# Minibinder against a Bacillus cereus group glycosyltransferase

Target glycosyltransferase: MITISLCMIVKNEEHTLDRCLQSVKGIPDEIIILDTGSIDRTKEIAKKWTNQVYNFKWIHDFSAARNEAFRHATMDYIFWLEMIF

Starting binder: GVNWEARLYMDEKGPTGVEAIVVSEDGSERLEFLVMPRSPALREDPFLTQLFREFVARLRAGGLTVEEAAEELRRLMLRLRAEN

This is the structural model for those sequences.
């Protein structure tokens, strides 16, 4: 069975993160949250979904994000994503 | 979203990844993502090649909102899991 790591880059998403994760609930086999400097309840919310919540300095570079996702992800496919609303 | 880019990266063995950026018409919403196989063996599967080609074609056809692009990404996840 093909397995999926979902890696999300987040900052100050306390109003949207839970809905986003709920929309894909049960699909990823592994969830990794890279928090880039939240000052709200974002990390608290993320920890309800996964123990893999890490601090990450986002520098607007997909190569850096890819390398960071590879350091944590263990599944067959890595889905890295960032949403800004 | 009217401003978007989607790229399928390939080498001689198959796809190495898909990268896309979808931005809403007024610039207030953005979805950026990268999908990549972790293992070289997965890259040599012809089903994978066709799946990613279809996915990128759907994004490049345009007319998708940020929400619709996210839905396409969710469908890709489901199709990959169903490969088994």
């Amino acid at each position: 069975m093909i397995t999926i790591s979902l890696c999300m880059i987040v900052k100050n998403e306390e109003h949207t993160l839970d809905r986003c994760l709920q929309s894909v609930k049960g699909i990823p086999d592994e969830i990794i949250i890279l928090d880039t400097g939240s000052i709200d309840r974002t990390k608290e919310i993320a920890k309800k979904w996964t123990n893999q919540v890490y601090n990450f300095k986002w520098i607007h570079d997909f190569s850096a994000a890819r390398n960071e996702a590879f350091r944590h992800a263990t599944m067959d496919y890595i889905f890295w994503l960032e949403m800004i609303f | 979203g009217v401003n978007w880019e989607a790229r399928l990266y390939m080498d001689e063995k198959g796809p190495t990844g898909v990268e896309a950026i979808v931005v809403s018409e007024d610039g207030s919403e953005r979805l950026e993502f990268l999908v990549m196989p972790r293992s070289p063996a997965l890259r040599e599967d012809p089903f994978l090649t066709q799946l990613f080609r279809e996915f990128v074609a759907r994004l490049r056809a345009g007319g998708l909102t940020v929400e619709e692009a996210a839905e396409e990404l969710r469908r890709l996840m489901l199709r990959l899991r169903a490969e088994n």

All structures and binding effects here are computed, not measured, and may be mistaken.

## The third strand and neighboring helices

The first variant is p.Met36Tyr + p.Pro37Trp, in the binder's third strand, where Met36 touches target Arg66, Phe70 and Ile78, and Pro37 meets target Tyr77. The pair is predicted to be tolerated, and the starting design remains the parent sequence. Tyr36 keeps the backbone hydrogen bond to Ile78 and Trp37 adds a bond to Tyr77, suggesting room for larger rings at no net gain.

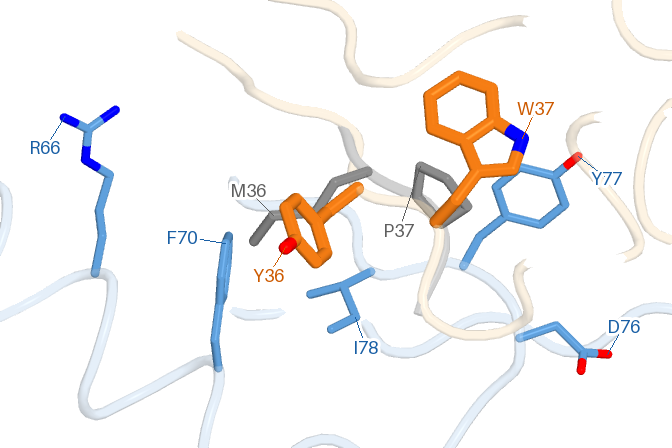
Close-up of p.Met36Tyr + p.Pro37Trp with target Arg66, Phe70, Asp76, Tyr77 and Ile78, showing old side chains in gray, new ones in orange and the target in blue. Here and below, any dashes link polar atoms that lie close in one sampled model; the text follows the consensus of the predictions, so the two can differ.

In p.Leu34Gln + p.Leu76Tyr, strand residue Leu34 starts against target Arg66 and Trp80, and Leu76, in the second helix, against target Phe79. Predicted binding is essentially unchanged. Both replacements keep their partners, and the backbone bond from position 34 to Trp80 survives.

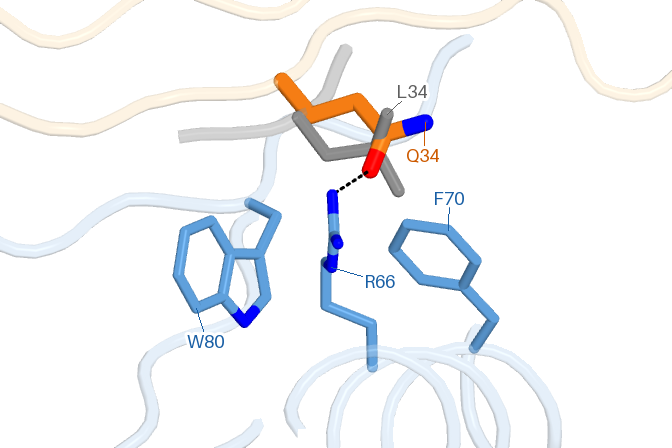
p.Leu34Gln beside target Arg66, Phe70 and Trp80.

The variant p.Ile21Leu + p.Leu73Lys alters a second-strand residue without lasting target contact and a helix leucine resting on target Phe79. It is expected to be a far weaker binder. No reliable binding arrangement emerges. A charge against the nonpolar ring is a plausible cause, though position 21 could affect the fold.

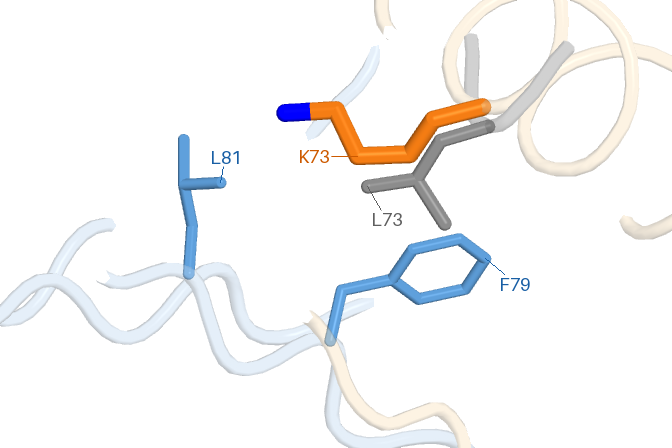
p.Leu73Lys with target Phe79 and Leu81.

Next, p.Phe33Lys + p.Asn84Met replaces a strand ring lying on target Leu81 and the binder's last residue, which grazes target Met1. Predicted binding is much weaker. The complex cannot be modelled with confidence, perhaps because lysine again puts charge into nonpolar packing.

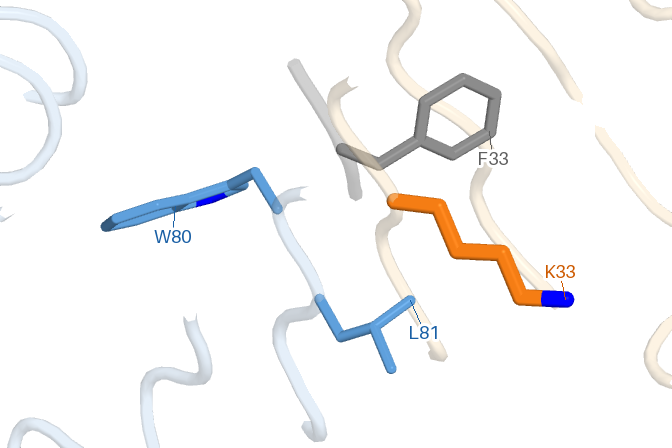
p.Phe33Lys with target Trp80 and Leu81.

With p.Leu31Lys + p.Met36Phe, the leucine being replaced contacts target Leu81 and Met83, and the methionine target Arg66, Phe70 and Ile78. The combination is predicted to be damaging. Phe36 retains those partners, but Lys31 shifts to target Glu82 and Ile84, and binder Arg30 loses its backbone bond to Ile84. Disturbed strand pairing is the likely cost.

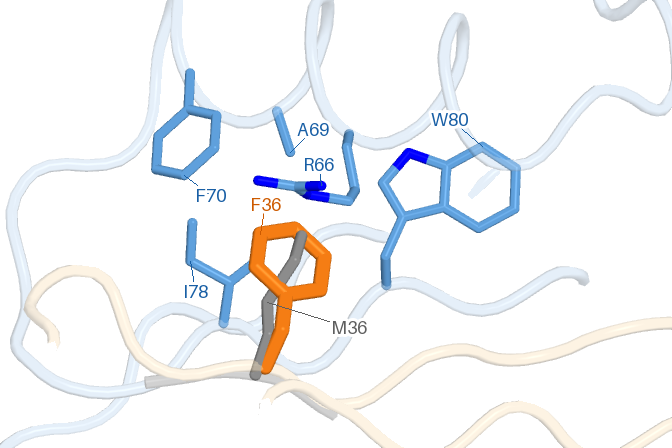
p.Met36Phe among target Arg66, Ala69, Phe70, Ile78 and Trp80.

The mutations p.Arg60Glu + p.Ala70Met fall in the first and second helices, where neither old residue steadily touches the target. This variant is expected to be a stronger binder and becomes the parent sequence. Glu60 stays out of contact, while Met70 reaches target Cys20 and Leu81, probably filling nonpolar space that alanine leaves empty.

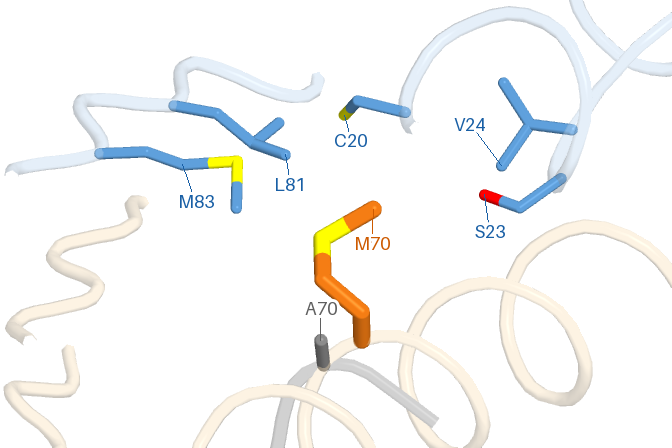
p.Ala70Met with target Cys20, Ser23, Val24, Leu81 and Met83.

In p.Phe52Tyr + p.Arg81Lys, first-helix Phe52 begins on target Tyr77. Arg81, late in the second helix, touches target Ile4 and Ile27, bonds to the Ile27 backbone and forms a salt bridge with target Asp29. Predicted binding is much stronger, and both mutations join the parent sequence. Lys81 keeps those interactions and adds target Met1 and Ile2. Tyr52 loses steady contact, while binder Phe47 gains Ile2 and binder Phe33 moves from target Leu81 to Phe79. This repacking may explain the gain, but neither mutation can be credited alone.

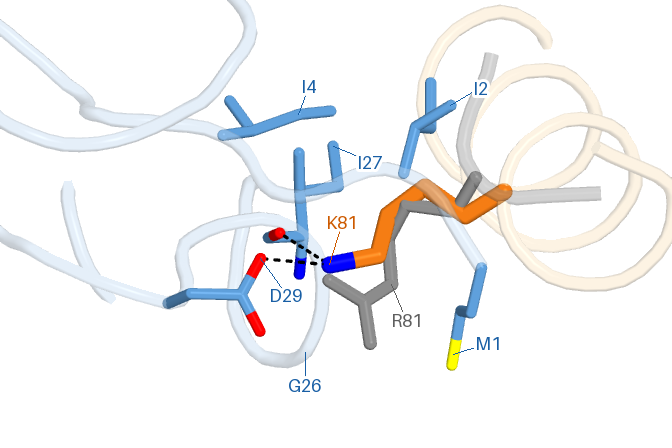
p.Arg81Lys with target Met1, Ile2, Ile4, Gly26, Ile27 and Asp29.

## The strand and its flanking loops

The variant p.Glu29Leu + p.Val35Ile changes a loop residue on target Phe85 and a strand valine between target Tyr77 and Phe79. It is predicted to be severely damaging. Leu29 still meets Phe85, but Ile35 loses Tyr77, and the contacts recently gained by binder Phe33 and Phe47 vanish. The site may be too snug for an extra carbon.

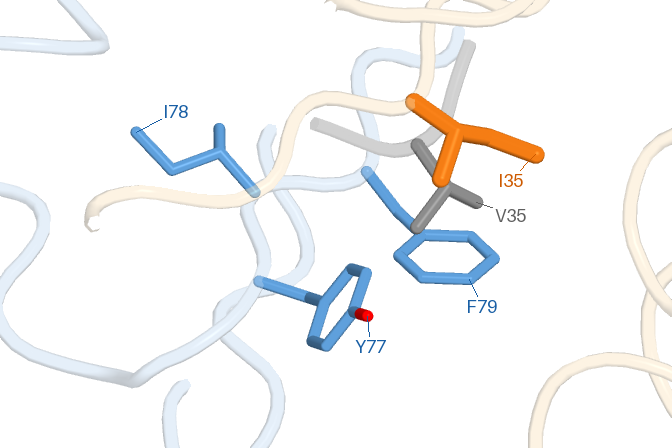
p.Val35Ile with target Tyr77, Ile78 and Phe79.

For p.Met36Asn + p.Arg38Ala, Met36 starts on target Phe70, while loop residue Arg38 lies along target Ala73 to Met75 and Ile78 and bonds to the backbone of Thr74, Met75 and Asp76. A far weaker binder is expected. Ala38 loses contact, Asn36 takes over the Asp76 bond, and the binder slides into a different strand pairing. The longer side chains probably help hold the alignment.

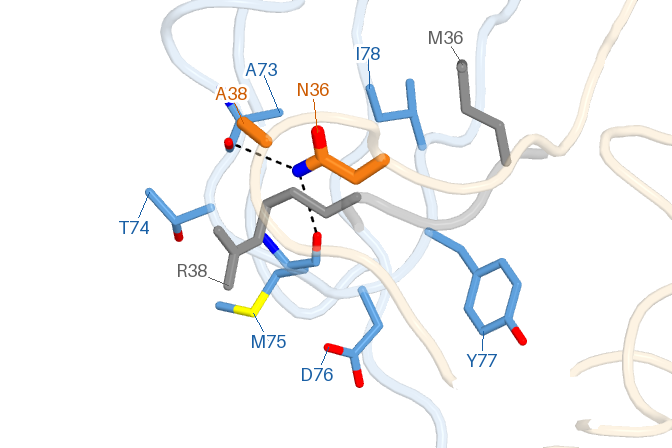
p.Met36Asn + p.Arg38Ala with target Ala73 through Ile78, the old binder overlaid on the new pose.

In p.Arg30Glu + p.Leu48Met, strand residue Arg30 pairs with target Ile84 and first-helix Leu48 touches target Tyr77. The changes are predicted to be tolerated. Both contacts persist, consistent with position 30 working largely through its backbone and methionine standing in for leucine.

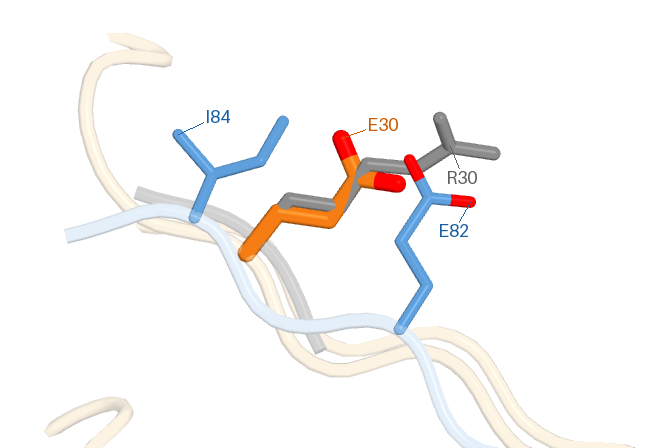
p.Arg30Glu beside target Glu82 and Ile84.

The pair p.Met36Ile + p.Leu48Tyr replaces side chains lying on target Phe70 and Tyr77, respectively. Predicted binding is much weaker. Ile36 keeps its contacts, but Tyr48 leaves Tyr77 for target Ile2, which binder Phe47 loses. The bulky ring may displace its neighbor, although branching at 36 could also contribute.

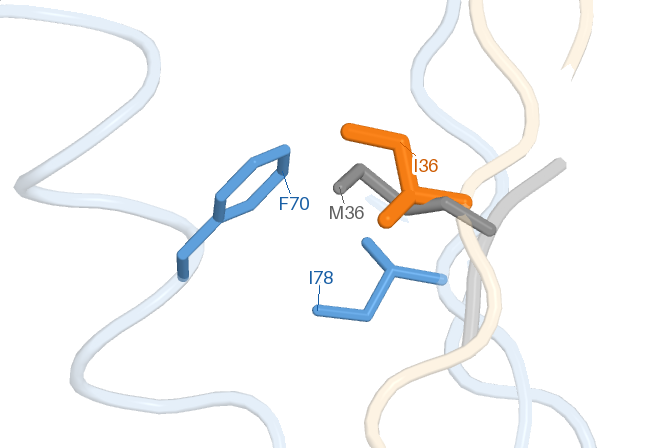
p.Met36Ile with target Phe70 and Ile78.

## The second helix and the target's N-terminal region

The variant p.Leu34Gln + p.Lys81Tyr removes a leucine on target Trp80 and the lysine spanning target Met1, Ile2, Ile4, Ile27 and Asp29. It is expected to be a weaker binder. Gln34 trades packing on Trp80 for a hydrogen bond to target Arg66, while Tyr81 retains only Ile2 and a hydrogen bond to Asp29. Since Gln34 was tolerated earlier, a poorly fitting ring at 81 is the likelier cause.

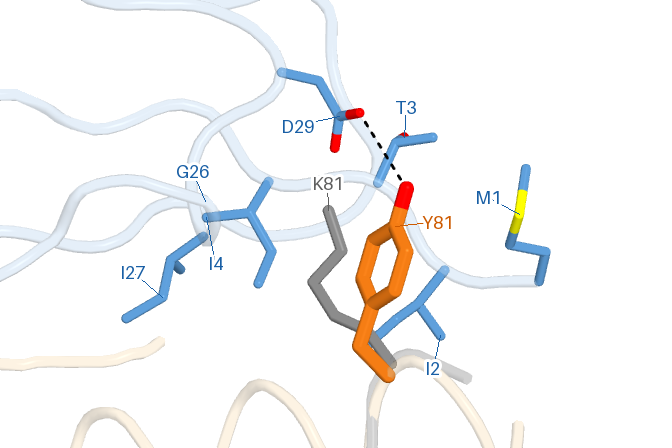
p.Lys81Tyr with target Met1 through Ile4, Gly26, Ile27 and Asp29.

In p.Glu32Tyr + p.Lys81Ala, the same lysine goes, along with a strand glutamate that pairs with target Glu82 despite their like charges. Predicted binding holds about level. Ala81 keeps only Ile2, adding a backbone bond there, and Tyr32 packs against target Trp80 and Glu82. Either the salt bridge is dispensable or the tyrosine compensates.

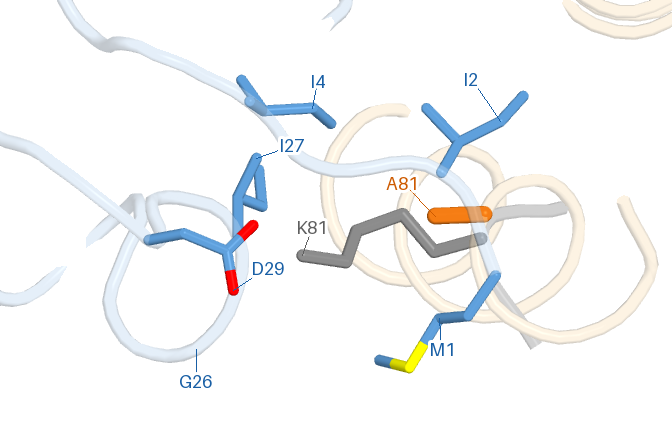
p.Lys81Ala with target Met1, Ile2, Ile4, Gly26, Ile27 and Asp29.

The mutations p.Asp45Asn + p.Lys81Glu alter a loop aspartate hydrogen-bonded to target Tyr77 and the lysine paired with target Asp29. Together they are predicted to be highly damaging. Asn45 loses contact and Glu81 only skims target Met1 and Ile2. Repulsion from Asp29 could explain why glutamate fares worse than alanine.

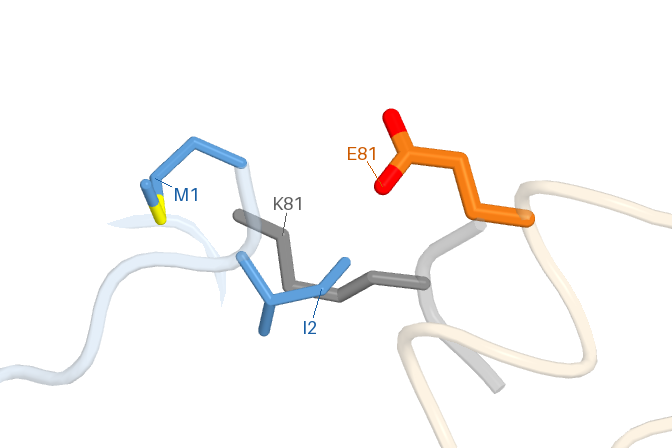
p.Lys81Glu with target Met1 and Ile2, the old binder overlaid on the new pose.

## Across the strand, loops and helix face

With p.Glu32Ser + p.Asn84Asp, the old residues sit beside target Glu82 and lightly against target Met1 and Ile2, respectively. Predicted binding is about the same. Ser32 keeps the backbone bond and Asp84 remains peripheral, so the like-charge pairing appears to cost little.

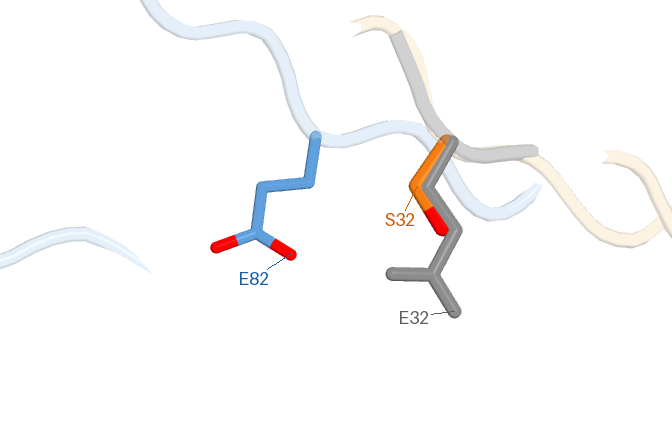
p.Glu32Ser beside target Glu82.

In p.Leu34Gln + p.Met70Thr, Leu34 begins on target Trp80, and Met70 on target Val24 and Met83 in the current parent sequence. The result is expected to be a much weaker binder. Gln34 keeps Trp80 and bonds to target Arg66, whereas Thr70 merely brushes target Ser23. This supports the inference that position 70 needs nonpolar reach.

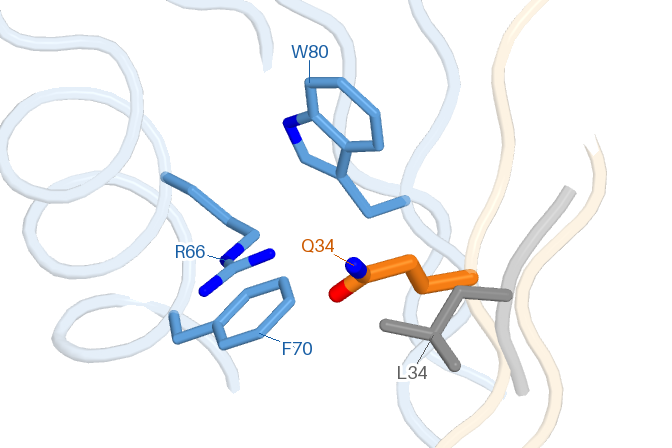
p.Leu34Gln with target Arg66, Phe70 and Trp80.

The loop variant p.Arg38Met + p.Asp45Leu removes side-chain hydrogen bonds to the target's Thr74 and Met75 backbone and to its Tyr77. It is predicted to be tolerated. Met38 keeps the Asp76 backbone bond and packs widely, including on target Phe70 and Ile78, while Leu45 makes only glancing contact. Length may matter more than charge at 38, and the Asp45 bond seems optional.

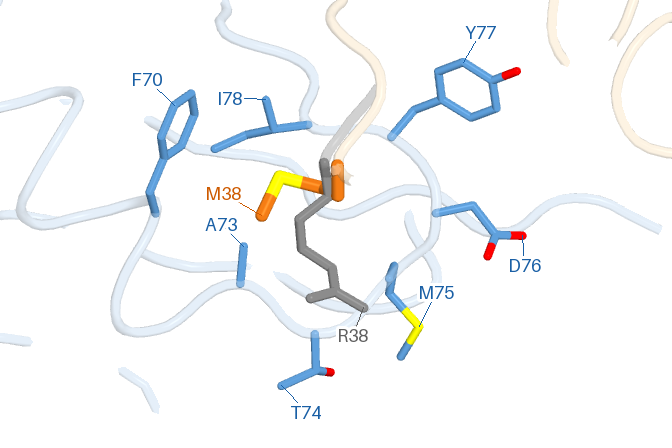
p.Arg38Met with target Phe70 and Ala73 through Ile78.

In the second helix, p.Glu67Ser + p.Leu78Thr changes residues that graze target Arg19 and rest on target Gly26 and Ile27, respectively. Predicted binding hardly moves. Ser67 makes no lasting contact and Thr78 only a faint one, suggesting that both lie at the interface's rim.

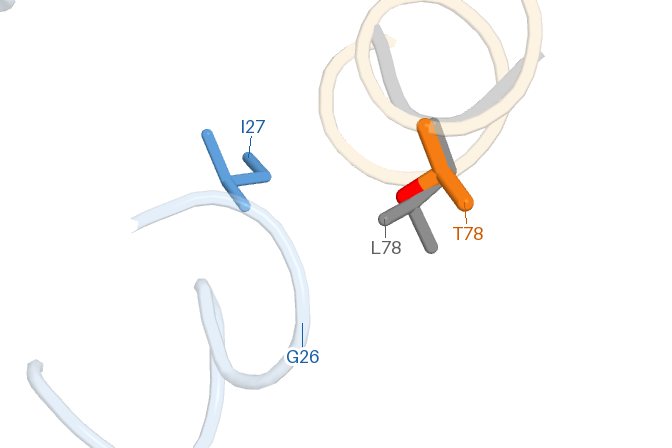
p.Leu78Thr beside target Gly26 and Ile27.

## What the target wants

The best design carries p.Phe52Tyr + p.Arg60Glu + p.Ala70Met + p.Arg81Lys and is expected to be a far stronger binder than the start, with a confidently modelled interface.

Final binder: GVNWEARLYMDEKGPTGVEAIVVSEDGSERLEFLVMPRSPALREDPFLTQLYREFVARLEAGGLTVEEAMEELRRLMLRLKAEN

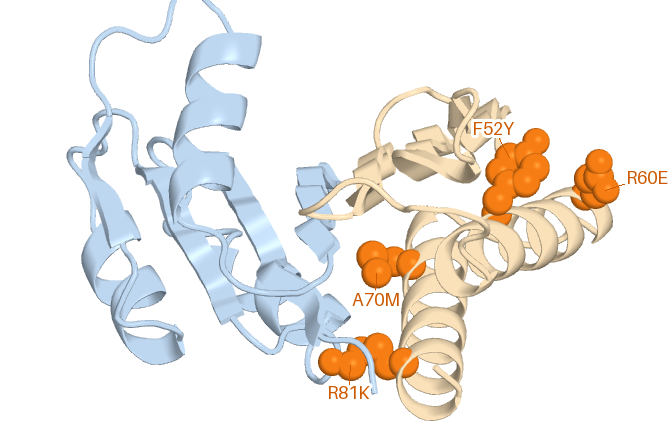
The whole final complex, with the target pale blue, the binder pale orange and side chains differing from the start as orange spheres.

The predictions favor a binder whose residues 30 to 38 pair, backbone to backbone, with target Asp76 to Ile84. Nonpolar binder residues Leu31, Phe33, Val35, Leu73 and Met77 cover target Ile27, Tyr77, Phe79 and Met83. They also favor a long nonpolar side chain at binder position 70, leucine or methionine at 48, methionine or tyrosine at 36, and a long residue at 38. Lysine suits position 81 near target Asp29, though alanine is tolerated alongside binder Tyr32. Binder positions 30, 32, 67, 78 and 84 appear permissive.

Since every mutation comes paired, the cautions are inferences. The predictions argue against lysine at binder positions 31, 33 or 73, extra bulk at 35 or 48, shortening 36 and 38 together, threonine at 70, and glutamate or tyrosine at 81.